Researcher: The target is a regulatory protein from an unclassified Geomicrobium, possibly one domain of it: MNDKPTNIGFGNIVPGERIISIVHADSAPTKRIVQESKERKMCIDATNGRKTRSIILMDSNHVVLSAIHLRRSAIVLAMNKENI

The starting design is a 76-residue minibinder: SPEVEKRIEETRRQLERNLERTREFLERQAERRGGTPEAYEQVEKDVEEIKKEFDETLREAERELREREERLRRRQ

In silico complex, binder last:
Amino acid sequence: MNDKPTNIGFGNIVPGERIISIVHADSAPTKRIVQESKERKMCIDATNGRKTRSIILMDSNHVVLSAIHLRRSAIVLAMNKENI
Amino acid sequence: SPEVEKRIEETRRQLERNLERTREFLERQAERRGGTPEAYEQVEKDVEEIKKEFDETLREAERELREREERLRRRQ
Repeated sequence: MNDKPTNIGFGNIVPGERIISIVHADSAPTKRIVQESKERKMCIDATNGRKTRSIILMDSNHVVLSAIHLRRSAIVLAMNKENI
Repeated sequence: SPEVEKRIEETRRQLERNLERTREFLERQAERRGGTPEAYEQVEKDVEEIKKEFDETLREAERELREREERLRRRQ
């Protein structure tokens, strides 16, 4: 497992190998995913009060809310820790 | 270019693995909500919607890789 921290442009450093996926906030399943995580106290709000633009699913079962909109190619890098 | 095509295929395989991990994540949420057939049916719908986003992501990554290669070739 790669333990190196990855800066994915969200203003936070997240270990890339812990990321399962990044989903846009206006995607159809996003509200259900976020609501379920809040009910279990597994939701981490990293928006600093700004509009949520993406959610990050973590292998720890946490959901992180982010205000940063990443280009899709940057999302691929963040999820897989590969340079394109 | 064979190098670009190899990178694209590696990316596709990684996204497929990530999508399967996403399915497992959503199944765990469904289990916590009682594990009903209806909950699992919703998981499949949600996975399909997320797959659409991953497919769009792959197409954009393909386009960007090919455009970058073309720009570099023109500078030679």

Where does it sit?

Modeller: Its two helices cover the target's strand around Ile20 to His24, the helix bearing Pro29, Arg32 and Ile33, and another bearing Arg71 and Arg72. All structures and binding changes here are computed, not measured. Each candidate carries binder mutations and is compared with the template, the best design so far.

Researcher: What does p.Glu49Asn/p.Ile50Val/p.Glu60Lys do?

Modeller: The modelled interface deteriorates sharply. Asn49 meets target Pro29, but the shorter Val50 loses target Val23 and only grazes Pro29. Lys60 gives up a salt bridge to target Arg72, whose charge may repel it.

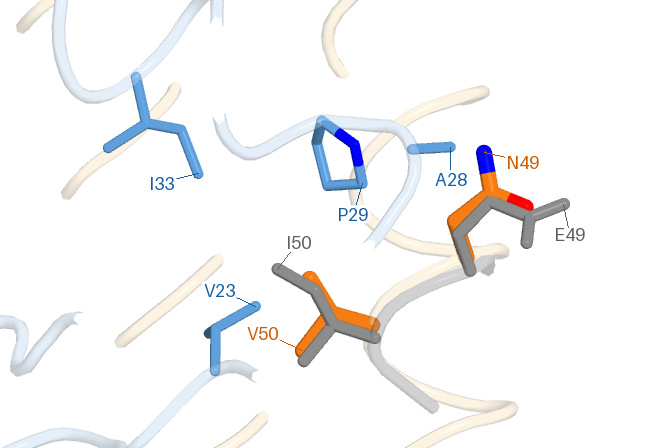
Mutations p.Ile50Val/p.Glu49Asn near target Val23 and Pro29, with old side chains gray, new ones orange and target residues blue. Only one of the repeated predictions is pictured each time, with dashes for its possible hydrogen bonds; the text follows the consensus of the predictions, so the two can differ.

Researcher: And p.Asn18Phe/p.Phe25Leu/p.Glu49Asn?

Modeller: It is expected to reduce affinity greatly. No reliable pose emerges, so contacts cannot explain why. In the template, Phe25 rests against target Ile20, Leu57, Asn61 and Val63, while the other two positions hardly reach the target.

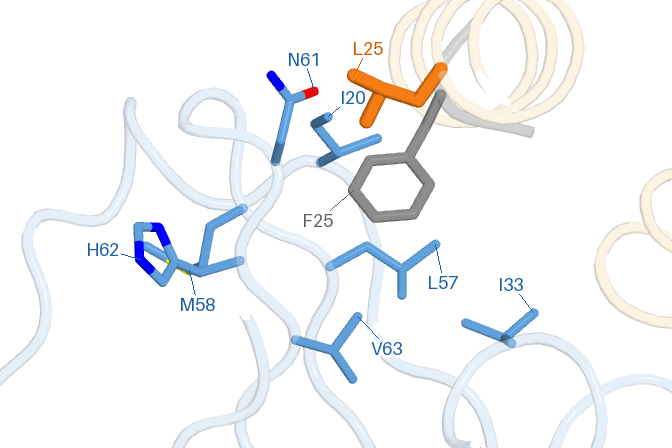
Mutation p.Phe25Leu, laid onto the template's pose, near target Ile20, Leu57 and Val63.

Researcher: How about p.Arg28Asn/p.Gln42Glu/p.Glu60Tyr?

Modeller: The modelled interface deteriorates badly. Glu42 gains a salt bridge to target Arg32, but Asn28 loses the hydrogen bond to target Asn61, and Tyr60 touches target Arg72 without pairing its charge. Binder Arg33 also loses its bridge to target Glu39.

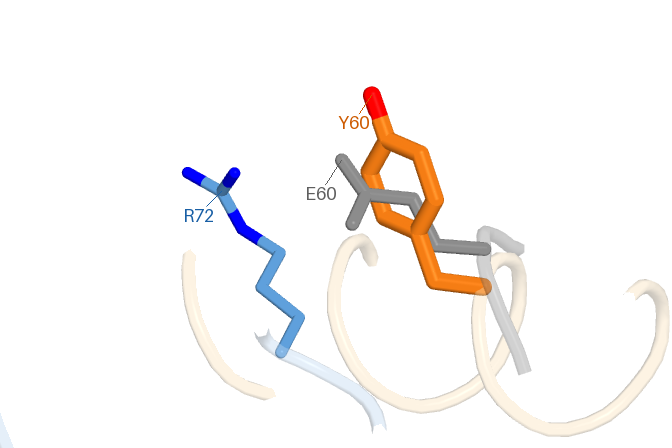
Mutation p.Glu60Tyr beside target Arg72.

Researcher: What follows from p.Arg21Pro/p.Phe54Tyr/p.Glu60His?

Modeller: Predicted affinity is about the same, so the template stays. Tyr54 hydrogen-bonds to target Ser21 and the Ile22 backbone, Pro21 still touches target Ile20, and His60 moves from target Arg72 to Arg71. The pose shifts, and lost packing at binder positions 11, 14 and 15 may offset the gains.

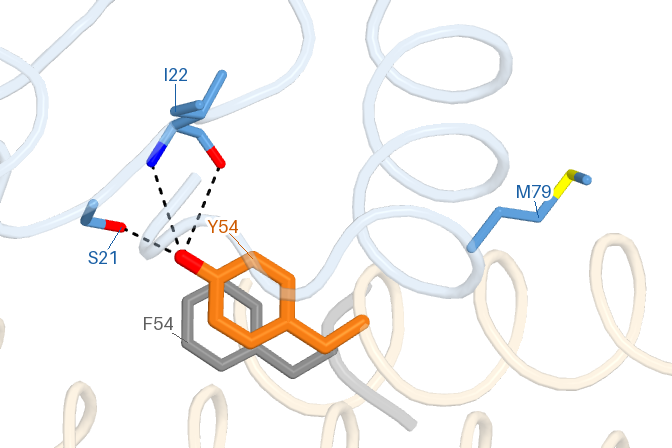
Mutation p.Phe54Tyr with target Ser21, Ile22 and Met79.

Researcher: And p.Gln14Asn/p.Thr22Ile/p.Glu53His?

Modeller: A large reduction in affinity is expected. Asn14 adds a hydrogen bond to target Asn80, but Ile22 lacks the hydroxyl that bonds to target Ser21, and His53 loses the bonds to target His24 and Ser27. Those polar losses plausibly outweigh the gain.

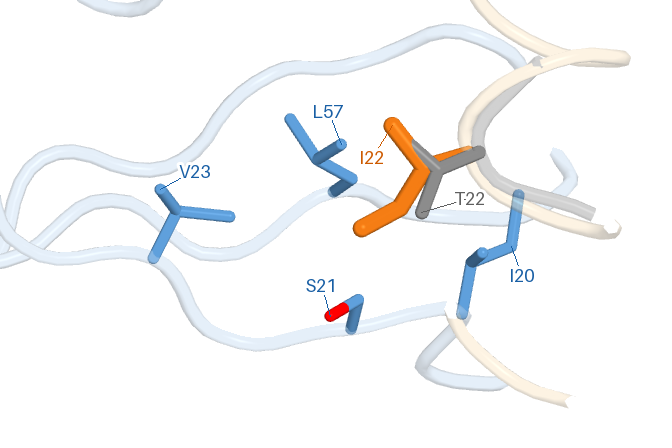
Mutation p.Thr22Ile near target Ser21 and Leu57.

Researcher: What about p.Gln14Leu/p.Asn18Trp/p.Glu56Trp?

Modeller: The modelled interface improves, and this candidate becomes the template. The pose shifts. Where Asn18 makes only glancing contact, Trp18 spreads across target Ile20, Ser21, Ile22, Leu70, Ala74 and Leu77. Leu14 trades target Asn80 for Ala74, Leu77 and Ala78. Trp56 loses the bridge to target Arg72 and finds no lasting partner. Covering this largely nonpolar patch probably drives the gain, though no mutation is isolated.

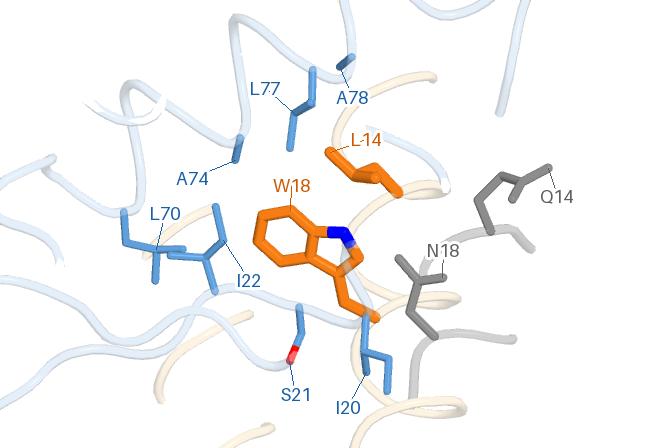
Mutations p.Asn18Trp/p.Gln14Leu among target Ile22, Leu70, Ala74, Leu77 and Ala78.

Researcher: On that template, what does p.Thr11Ile/p.Phe25Tyr/p.Glu64Ala do?

Modeller: The modelled interface holds level, and the mutations are not kept. Ile11 reaches target Ile75. Tyr25 keeps target Leu57 and bonds to Arg40, but leaves Ile20, Asn61 and Val63. Ala64 forfeits a salt bridge to target Arg71.

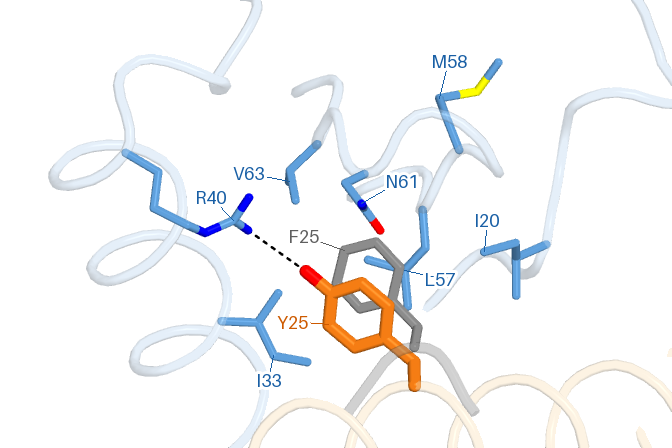
Mutation p.Phe25Tyr near target Ile33, Arg40 and Leu57.

Researcher: And p.Arg21Asn/p.Gln29Met/p.Glu53Gln?

Modeller: This is expected to enhance affinity, and all three mutations join the template. Asn21 bonds to the target backbone at Ile20 and Ile84 instead of Ile19. Met29 keeps target Glu36 and adds nonpolar contact with Ile33. Gln53 retains the bond to the target His24 backbone and adds one to Ser27. Amides both donate and accept hydrogen bonds, which may suit these sites, but the contributions cannot be separated.

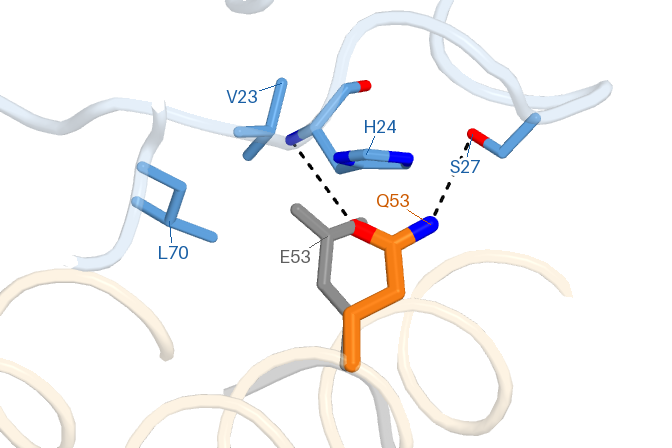
Mutation p.Glu53Gln beside target His24 and Ser27.

Researcher: How does p.Glu49Gly/p.Ile50Phe/p.Glu60Ile fare?

Modeller: The modelled interface deteriorates. Phe50 adds target Ile33 and Ile60 keeps target Arg71, but Gly49 loses target Pro29, and binder Gln53 no longer bonds to target Ser27. Glycine may also loosen the helix.

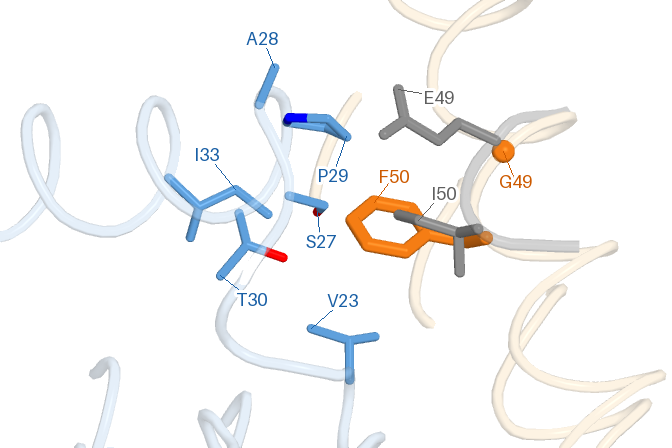
Mutations p.Ile50Phe/p.Glu49Gly near target Val23, Pro29 and Ile33.

Researcher: And p.Asp46Met/p.Gln53His/p.Glu64Asp?

Modeller: Expected affinity is much reduced. Met46 cannot form aspartate's salt bridge to target Arg32. His53 touches target His24 but loses both hydrogen bonds, and the shorter Asp64 pairs with target Arg71 alone, where glutamate also reaches Arg72.

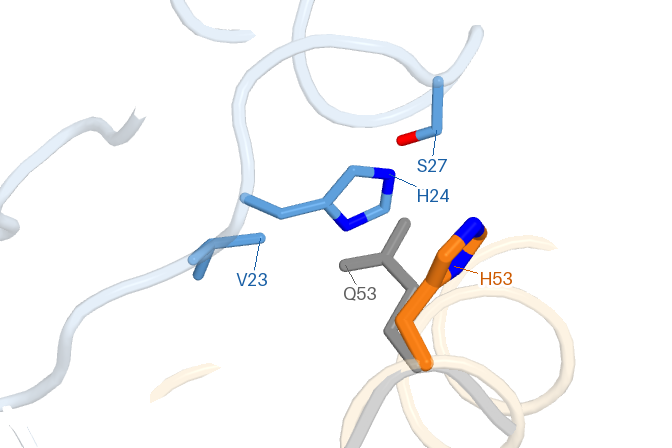
Mutation p.Gln53His with target Val23, His24 and Ser27.

Researcher: What of p.Val4Thr/p.Trp18Met/p.Glu48Ala?

Modeller: Little change in affinity is predicted, and the template stands. Binder positions 4 and 48 have no stable target contact either way. Met18 keeps target Ser21 and Ile22, and exchanges Leu70, Ala74 and Leu77 for Ile84, suggesting that a flexible hydrophobic side chain can serve here.

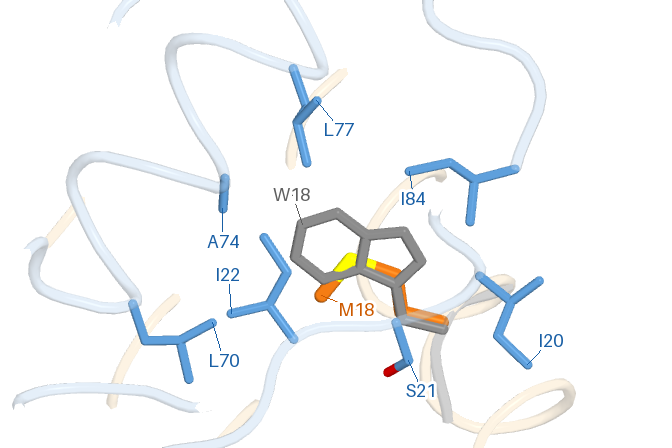
Mutation p.Trp18Met among target Ser21, Ile22 and Ile84.

Researcher: And p.Gln42Met/p.Phe54Trp/p.Glu64Trp?

Modeller: Here the modelled interface deteriorates severely. Met42 still touches target Arg32, but Trp54 loses target Ile22 and Val23, keeping only Leu70. Trp64 swaps two salt bridges for contact with target Val76. Binder Thr11 and Leu14 lose packing too, perhaps because the added bulk disturbs the fit.

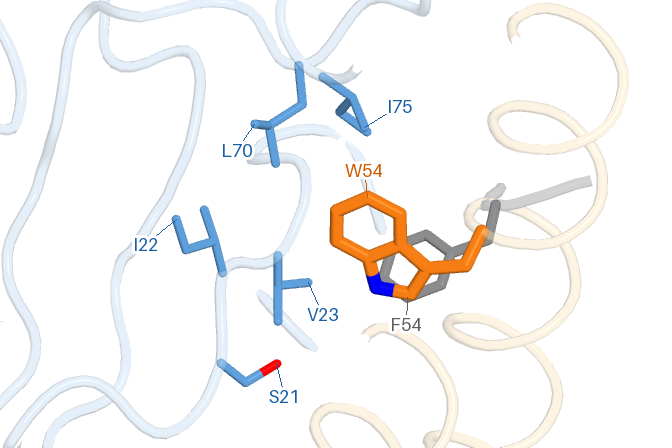
Mutation p.Phe54Trp near target Ile22, Val23 and Leu70.

Researcher: What happens with p.Trp18Glu/p.Glu49Asn/p.Gln53Thr?

Modeller: It is expected to reduce affinity steeply. Without a dependable pose, the new contacts are unknown. Glu18 would bring charge to a mostly nonpolar patch, and Thr53 may be too short for glutamine's bonds, but both ideas are inferences.

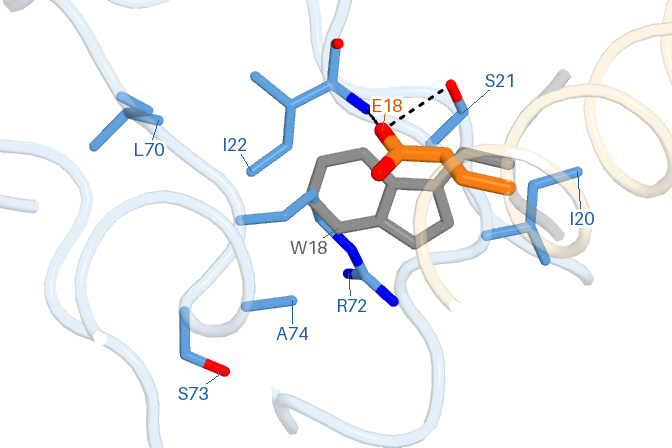
Mutation p.Trp18Glu with target Ile20, Ile22, Leu70 and Ala74.

Researcher: And p.Leu14Gln/p.Leu15Pro/p.Trp18Phe?

Modeller: The modelled interface deteriorates greatly. Gln14 loses leucine's hold on target Ala74, Leu77, Ala78 and Asn83. Pro15 replaces a residue that only brushes the target, but may distort the helix. Phe18 keeps target Ser21, Ile22 and Leu77 while losing Leu70 and Ala74.

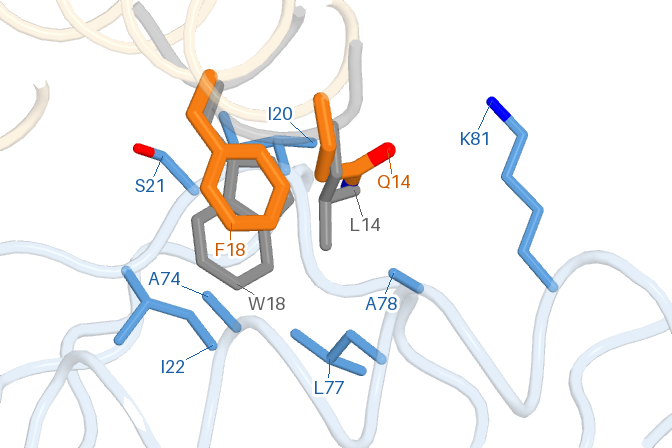
Mutations p.Trp18Phe/p.Leu14Gln near target Ile22, Ala74, Leu77 and Ala78.

Researcher: How about p.Arg17Trp/p.Asp46Trp/p.Glu60Asp?

Modeller: Predicted affinity hardly moves, so nothing carries forward. Trp17 finds no steady partner, and Asp60 still touches target Arg71. Trp46 loses the salt bridge to target Arg32 but lies against it and Pro29, which may compensate.

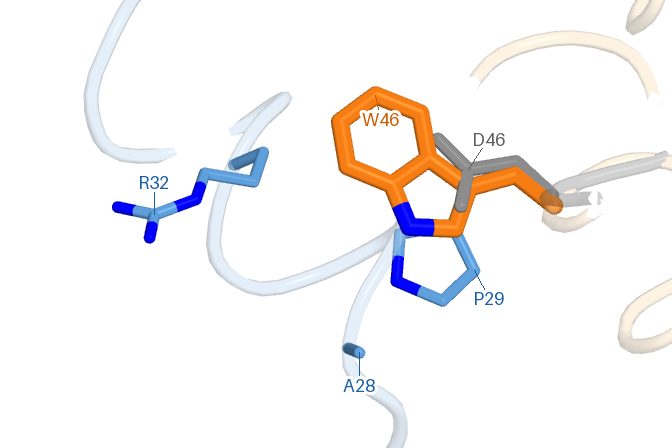
Mutation p.Asp46Trp beside target Ala28, Pro29 and Arg32.

Researcher: And p.Leu15Tyr/p.Gln42Asp/p.Asp46Tyr?

Modeller: This candidate is expected to reduce affinity by a wide margin. Tyr15 makes no lasting contact, Asp42 loses target Arg32, and Tyr46 replaces the bridge to that arginine with packing. Trp46 makes a similar trade without a net penalty, so other losses may matter more, including those of binder Thr11 and Leu14 around target Ala74.

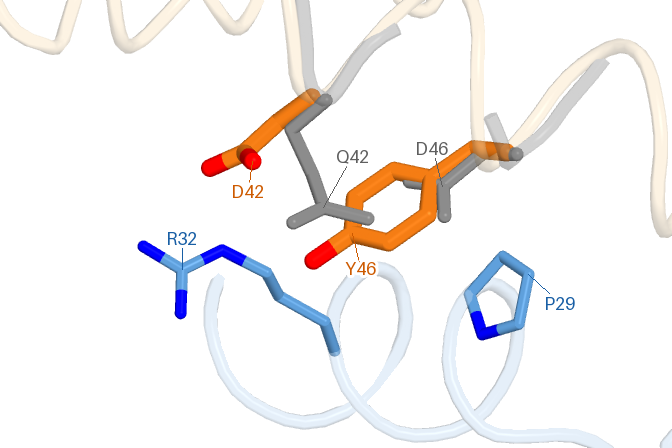
Mutations p.Asp46Tyr/p.Gln42Asp with target Pro29 and Arg32.

Researcher: What does p.Thr11Ile/p.Trp18Phe/p.Phe25Val give?

Modeller: The modelled interface is about as good as before, leaving the template in place. Ile11 adds target Ile75 and Ala78. Phe18 holds the target strand from Ile20 to Ile22 but leaves the neighbouring helix, and Val25 retains only target Leu57. The extra packing may balance these losses. Phe18 thus seems tolerable, which points toward Gln14 or Pro15 in the earlier candidate containing all three.

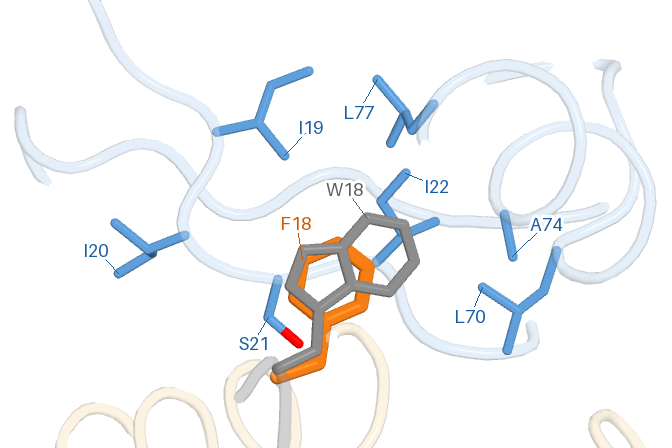
Mutation p.Trp18Phe near target Ile20, Ser21 and Ile22.

Researcher: Which design comes out best overall?

Modeller: The one carrying p.Gln14Leu/p.Asn18Trp/p.Glu56Trp and p.Arg21Asn/p.Gln29Met/p.Glu53Gln. Its interface is confidently modelled and improves greatly on the start: SPEVEKRIEETRRLLERWLENTREFLERMAERRGGTPEAYEQVEKDVEEIKKQFDWTLREAERELREREERLRRRQ

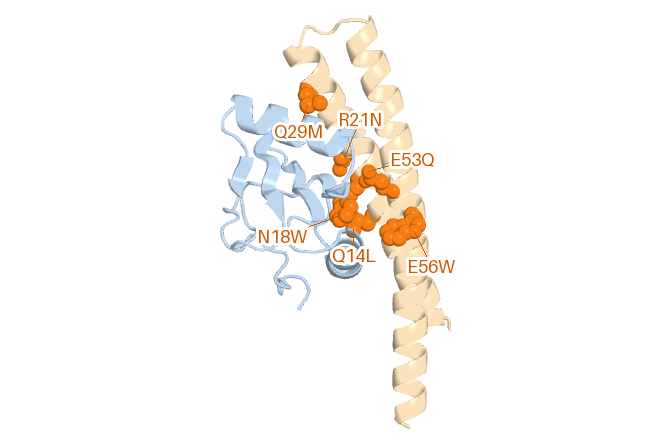
The final complex, with the target pale blue, the binder pale orange and side chains that differ from the start as orange spheres.

Researcher: So what does this target want from a binder?

Modeller: On the binder's first helix, the predictions favor leucine at 14 and a sizeable hydrophobic residue at 18, covering target Ile22, Ala74 and Leu77. Tryptophan reaches most widely, though methionine and phenylalanine appear workable. Binder Phe25 and Met29 extend the cover to target Leu57 and Ile33, with some latitude at 25, while binder Asn21 and Thr22 hydrogen-bond to the target strand.

On the second helix, they favor Ile50 and Phe54 against target Val23, Gln53 bonding to target His24 and Ser27, and Glu64 facing target Arg71 and Arg72. Binder Asp46 pairs with target Arg32, although individual salt bridges seem negotiable.

They disfavor candidates with charge at 18, histidine at 53, tryptophans at both 54 and 64, or weakened packing at 14. Because the mutations come in groups, each of these preferences remains an inference.